# Mutating an antibody Fv against a Burkholderiales DUF4224 protein

The target was a DUF4224 domain-containing protein from Burkholderiales.

Target sequence (residues cited without a prefix): MADLILSSLEIEALTGYKQPAMQLTALKAQGFHRARRNAAGQVVLERAHYDAVCTGREQTAPPPALRPVKPPRLRTVT

Starting Fv (heavy chain H: and light chain L:, each numbered sequentially): VH: QVQLQQSDAELVKPGASVKISCKASGYSFRISSMHWAKQKPEQGLEWIGYIWAGIGVIKYNEKFKGKATLTADKSSSTAYMQLNSLTSEDSAVYFCKRESTMHWGQGTTLTVSS VL: DIQMTQSPASLSVSVGETVTITCRASENINNELAWYQQKQGKSPQLLVYAASKLADGVPSRFSGSGSGTQYSLKINSLQSEDFGSYYCQHSDSLPITFGGGTRLEIK

Here is the predicted structure of the unmutated complex.
């Protein structure tokens, strides 16, 4: 069960955000359309979905323009 | 069945380098980060760092920067950790571990002796 | 760095007794806490993740609890196969750190 979804550290590494709302927005922008928040408000992303999306990108991006998601740097304040 | 198979025990001299391998099977290597930990007898566990080959991210515990170098070969589903400038303080059991705390390798014992 | 203070360091108990091991984090770790059992000469095995969720195949006599900075592992009706070392680990932020361990010995 623990290995079926990405860990909180992995979601943070993938999105650049610690806050769930920002994480979800970044994941959807990256094409992870099944990403969601559970009843406790935590972001859920299944490893199978992550793998499928990333495999599709590799097959459809002939000139690699590698763009790690670098979301806006507004992780703190207000 | 997920398995992490580590390389055999190493006996090395001070000042040498060693490269420990961790071959993953039973899952797609790219879907998870791979962590490394050190356990000295009677001293518990220390986290060394992780490599997530699927997204090209490597993170180190500051304590191990310069000591450990993490790499991976996606084609062989193998993660590697190189330890440099070995001293007796590096004698320990080293584990690889798939993220989400589910699966650990069997451990690789490193003995650094003069 | 988040420090994990685990207690007791060792414990000698009889089969059938109830044991509680505690971990205190130096700051809130948001239930990102795991418990491991390690037998002599073996790799650690996951018992509990997310502070309170039991890993697959782990007997129900094990339970985890806590929140914030204080967490516990409870073993009800201790069995002879439960002896060994126990570690907590947080994964709230980097670096990941472990508790110092608890050696559980059967009296």

All structures and binding changes described here were computed from modelled interfaces, and none was measured.

## 1. L:E32D

L:E32D, in CDR-L1, ranked worse than the starting design, which remained the template. The glutamate had hydrogen-bonded to target S8. Aspartate has the same charge but is one methylene shorter, so it may have lacked the reach, although the variant could not be placed reliably enough to tell.

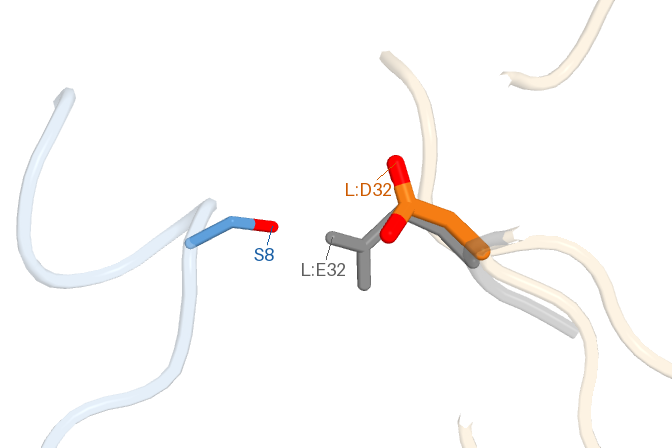
L:E32D overlaid on the template's pose near S8, with the old side chain in gray, the new one in orange and the target in blue. Here and below, any dashes link polar atoms that lie close in one sampled model; the discussion ignores those that don't recur across predictions.

## 2. H:I31R

H:I31R, in CDR-H1, was predicted to be advantageous and became the template. Isoleucine had rested against target R47, Y50 and D51, with a backbone hydrogen bond to R47. Arginine lay against Y50 and C54, formed salt bridges with D51 and E58, and hydrogen-bonded to T55 and the D51 backbone. A long, positive side chain probably suited this acidic helical surface better than a hydrocarbon could.

Elsewhere, L:Y49 and L:D56 gained interactions with target M1, while H:R30 lost its hydrogen bond to T55 and H:S33 its bonds to E10.

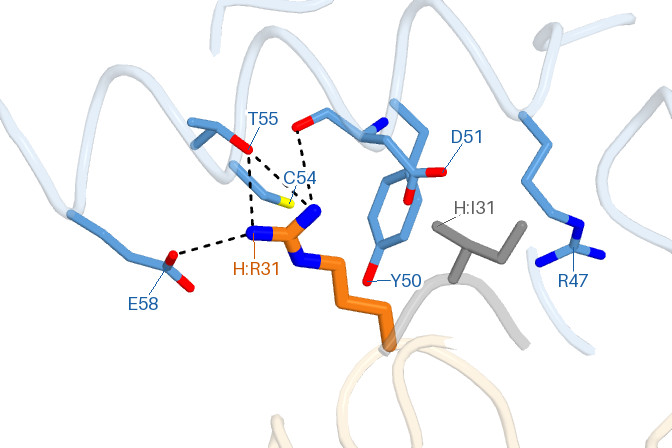
H:I31R with target R47, Y50, D51, C54, T55 and E58.

## 3. H:E99D

The CDR-H3 mutation H:E99D scored above the template and was carried forward. Both side chains hydrogen-bonded to target S7 and touched E10, but aspartate no longer packed against S7. Its negative charge still sat near that of E10, so the contacts did not clearly explain the gain. The shorter acid may simply have fitted the space more easily.

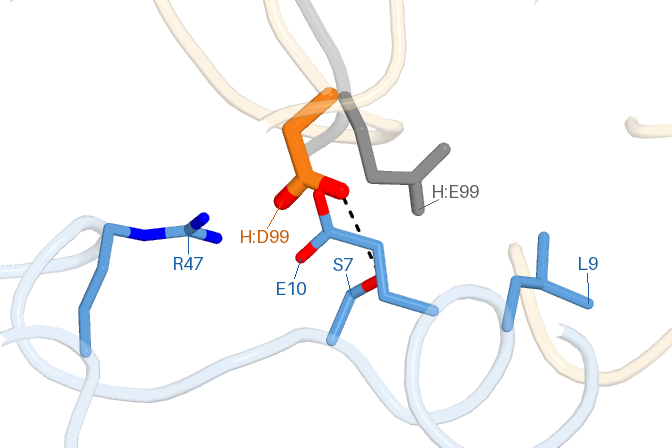
H:E99D among target S7, L9, E10 and R47.

## 4. H:S100I

H:S100I, next along CDR-H3, was predicted to be severely damaging and was dropped. Serine had only grazed target S7 and L9, whereas isoleucine pressed against both. However, backbone hydrogen bonds from L:N30 to Q42 and from L:S91 to S8 disappeared. The branched side chain may have gained its own contacts by wedging the target away from the light chain.

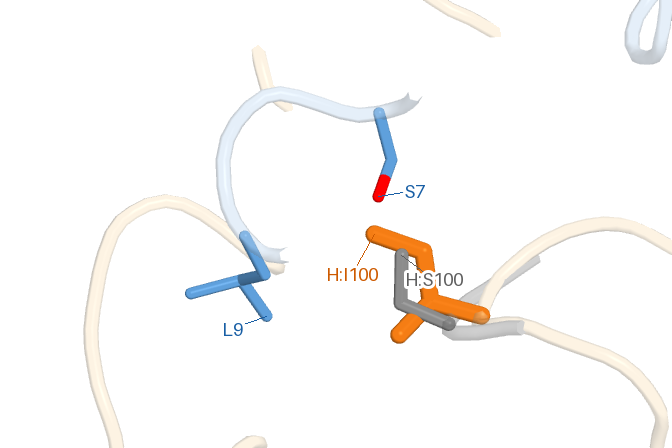
H:S100I beside target S7 and L9, with the old binder overlaid on the new pose.

## 5. H:I55F

With H:I55F in CDR-H2, the design ranked far worse, so isoleucine stayed. It had nestled against A13 and L14, a hydrophobic patch on a target helix. No dependable pose emerged with phenylalanine. A rigid ring might have been too bulky here despite its similar hydrophobicity, but that remained a guess.

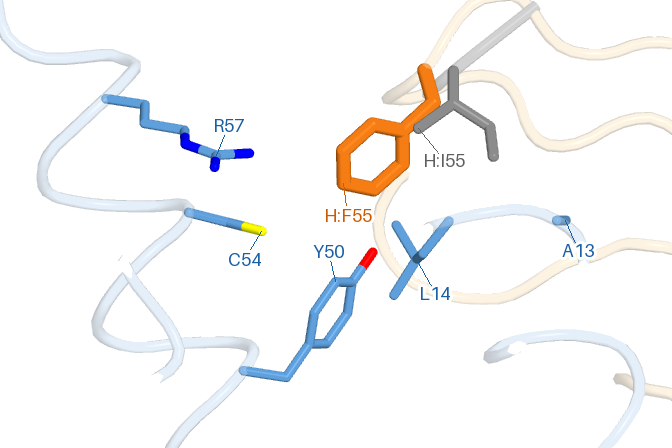
H:I55F with target A13, L14, Y50, C54 and R57.

## 6. L:E32K

The charge reversal L:E32K was expected to reduce affinity and was not kept. Lysine still touched target S8 but lacked the glutamate's hydrogen bond. Together with L:E32D, this suggested that the position needed both a hydrogen-bond acceptor and enough length to bring it to the serine.

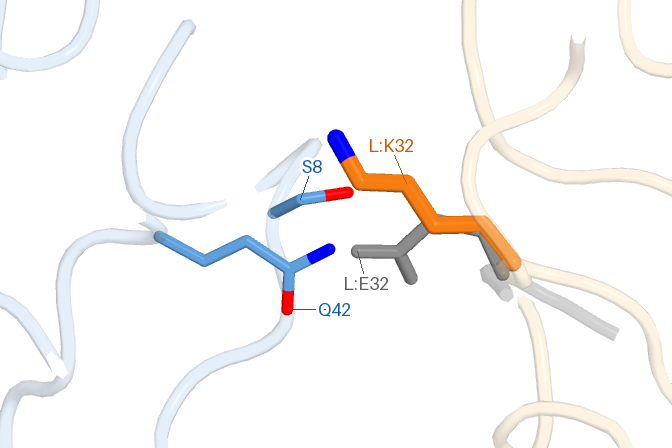
L:E32K near target S8 and Q42.

## 7. H:R98N and L:L94T

Combining H:R98N in CDR-H3 with L:L94T in CDR-L3 scored far below the template, which was retained. H:R98 had formed a salt bridge with target D3, despite lying near the positive R47, and L:L94 had packed against L9. The variant's binding mode was too uncertain to interpret. Asparagine removed a charge and threonine reduced the hydrophobic surface, so either mutation, or both, could have been responsible.

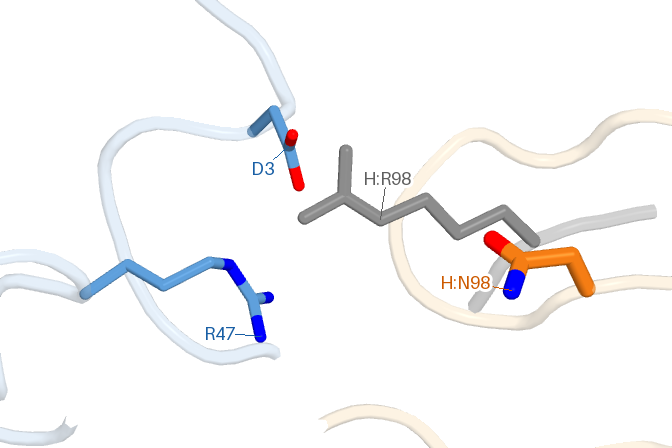
H:R98N with target D3 and R47.

## 8. H:G54R and L:L94I

H:G54R in CDR-H2 and L:L94I in CDR-L3 were together expected to enhance affinity, and both entered the template. Glycine had made no consistent contact. Arginine reached target D51 and E58 with salt bridges, hydrogen-bonded to T55 and leaned on C54, while L:I94 packed against L9 as leucine had.

The neighbours rearranged too. H:R30 gave up its E58 salt bridge and gained a backbone hydrogen bond to Y50, H:R31 moved its packing from Y50 and C54 to R47, and H:W52 gained a hydrogen bond to Y50. The new charge pairing was a plausible source of the gain, but neither mutation was tested alone.

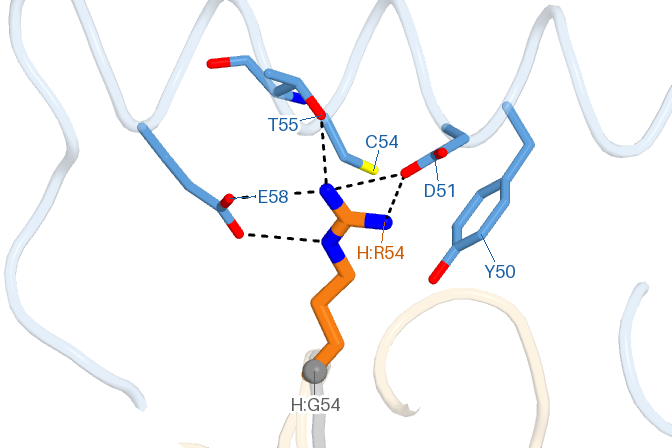
H:G54R with target Y50, D51, C54, T55 and E58, the old binder superimposed on the new pose.

## 9. H:T101A

H:T101A, in CDR-H3, was predicted to be tolerated, ranking about level with the template, which kept its threonine. That residue had no persistent target contact, and alanine only brushed target A2. The hydroxyl apparently contributed little to the interface.

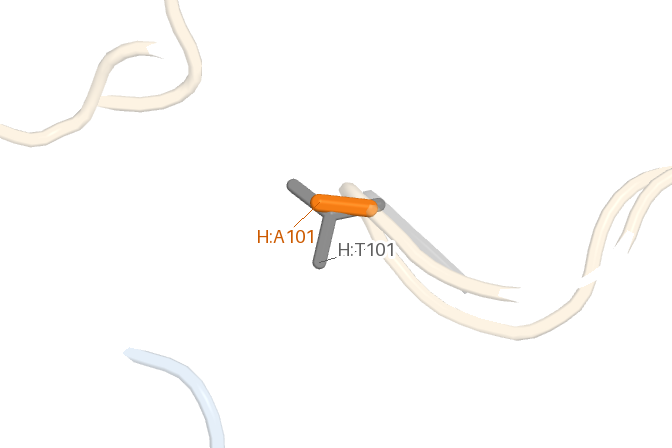
H:T101A, with no target residue near enough to draw.

## 10. H:R54M

H:R54M ranked worse and was discarded. Methionine packed against target Y50 and C54, but arginine's salt bridges to D51 and E58 and its hydrogen bond to T55 were gone. The pose shifted, with H:R30 returning to E58 and H:R31 moving from R47 to Y50. A long, flexible side chain seemed insufficient without the charged tip, even with a neighbour picking up one of the acids.

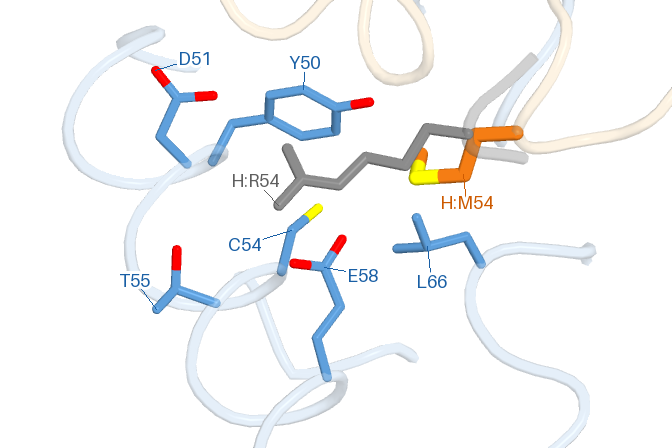
H:R54M with target residues including Y50, D51, C54, T55 and E58.

## 11. H:R31I

The reversion H:R31I scored far below the template, so arginine remained. H:R31 had packed against target R47 and D51, with a backbone hydrogen bond to the former and a salt bridge to the latter. Isoleucine instead touched Y50, D51 and C54 and made a backbone hydrogen bond to Y50.

As the pose moved, H:R30 lost its bond to Y50, H:R54 its bond to T55, and H:D99 its packing against E10. H:R31 thus appeared to help position the wider interface, and H:R54 had not made it redundant.

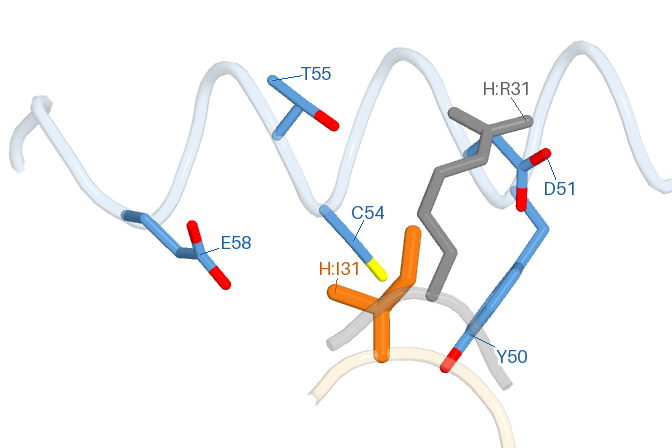
H:R31I near target Y50, D51, C54, T55 and E58, with the old binder placed on the new pose.

## 12. H:R31E and H:I58L

The pair H:R31E and H:I58L was predicted to be highly damaging and was rejected. The modelled complex was unreliable, leaving the new contacts unknown. Glutamate in place of H:R31 would be expected to turn the attraction to target D51 into repulsion, whereas H:I58, in CDR-H2, had no stable contact to lose. The charge reversal was the likelier cause, though the two effects were not separated.

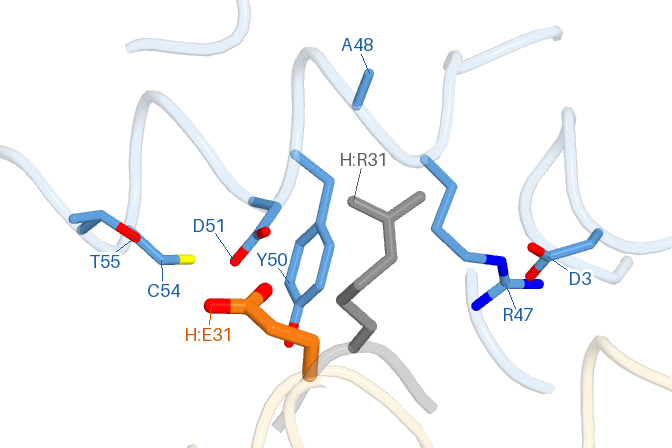
H:R31E overlaid on the template's pose, with target residues including R47, Y50 and D51.

## 13. H:F29I

H:F29I, in CDR-H1, ranked better and was adopted. Neither side chain made lasting contact with the target, and the only change seen elsewhere was that H:R31 stopped packing against R47, so the contacts did not account for the result. This position usually points into the antibody domain, and a smaller residue may have adjusted how the loop sat.

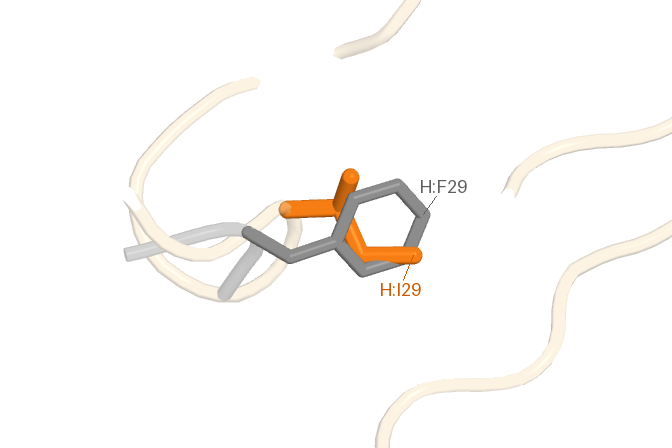
H:F29I, with no target residue within drawing distance.

## 14. H:R54I

H:R54I was expected to reduce affinity sharply, and the template was unchanged. Isoleucine scarcely reached target Y50 and replaced none of arginine's interactions with D51, C54, T55 or E58. Hydrogen bonds from H:S32 to R47 and from H:W52 to Y50 also vanished, as did a salt bridge from L:D92 to K18. Methionine had at least preserved some packing, whereas isoleucine seemed to lack reach as well as charge.

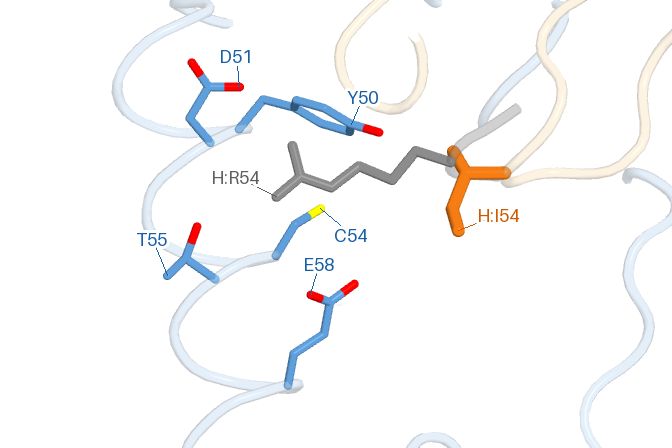
H:R54I with target Y50, D51, C54, T55 and E58.

## 15. H:R30H and H:S33A

The CDR-H1 double mutation H:R30H and H:S33A ranked far worse and was not retained. Histidine preserved the backbone hydrogen bond to target Y50. H:S33, which by then was again bonded to E10, kept its backbone hydrogen bond as alanine but lost the one from its hydroxyl.

Target R47 also lost its hydrogen bond with H:S32 and its salt bridge with H:D99, and H:M102 came away from A2. New packing of H:R54 against Y50 and H:T101 against D3 did not compensate. Either the missing hydroxyl or the reduced positive charge could have contributed.

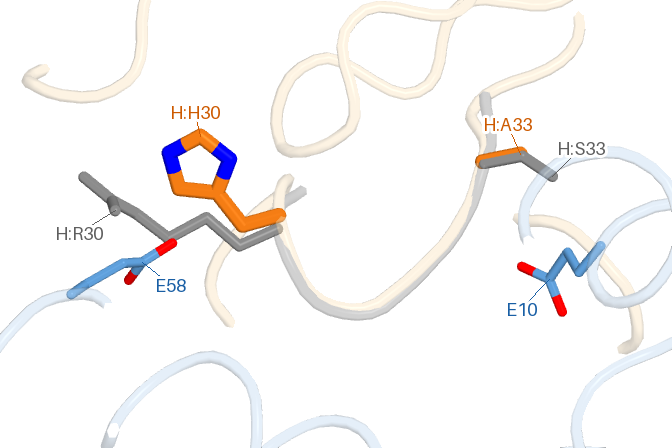
H:R30H and H:S33A with target E10 and E58.

## The final design and what the target wanted

The best design was variant 13, which carried H:F29I, H:I31R, H:G54R, H:E99D and L:L94I. It ranked far better than the start, and its interface was predicted with confidence.

Final Fv: VH: QVQLQQSDAELVKPGASVKISCKASGYSIRRSSMHWAKQKPEQGLEWIGYIWARIGVIKYNEKFKGKATLTADKSSSTAYMQLNSLTSEDSAVYFCKRDSTMHWGQGTTLTVSS VL: DIQMTQSPASLSVSVGETVTITCRASENINNELAWYQQKQGKSPQLLVYAASKLADGVPSRFSGSGSGTQYSLKINSLQSEDFGSYYCQHSDSIPITFGGGTRLEIK

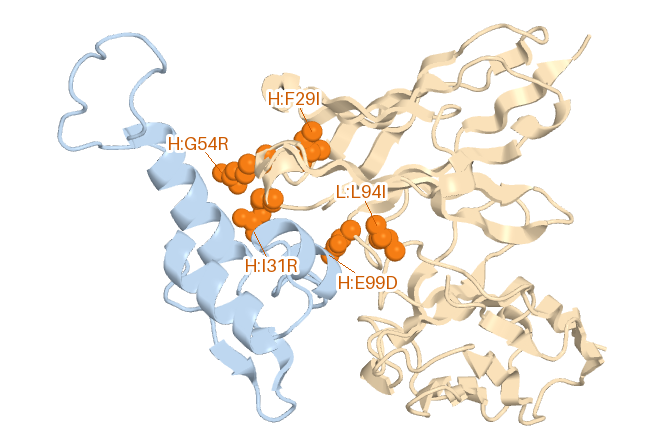
The final complex, with the target in pale blue, the binder in pale orange and the mutated side chains as orange spheres.

Most clearly, the predictions favored arginines facing the target's acidic helix: H:R31 against D51, and H:R54 against D51, T55 and E58. They also favored a short acid at H:99, near S7, E10 and R47, and a longer one at L:32 to reach S8. Keeping H:R30, H:R98 on D3 and H:S33 on E10 looked prudent, although these were changed only in double mutants.

Hydrophobic contact came from H:W52 across L6, A13, L14 and Y50, H:I55 on A13 and L14, L:I94 and L:I96 on L9, and H:M102 on A2. Away from the contact surface, isoleucine was preferred to phenylalanine at H:29.

The predictions argued against hydrophobic replacements at H:31 or H:54, probably an acid at H:31, phenylalanine at H:55, and shortening or reversing the charge of L:E32. They also favored keeping H:100 small, since extra packing there came with the loss of hydrogen bonds elsewhere.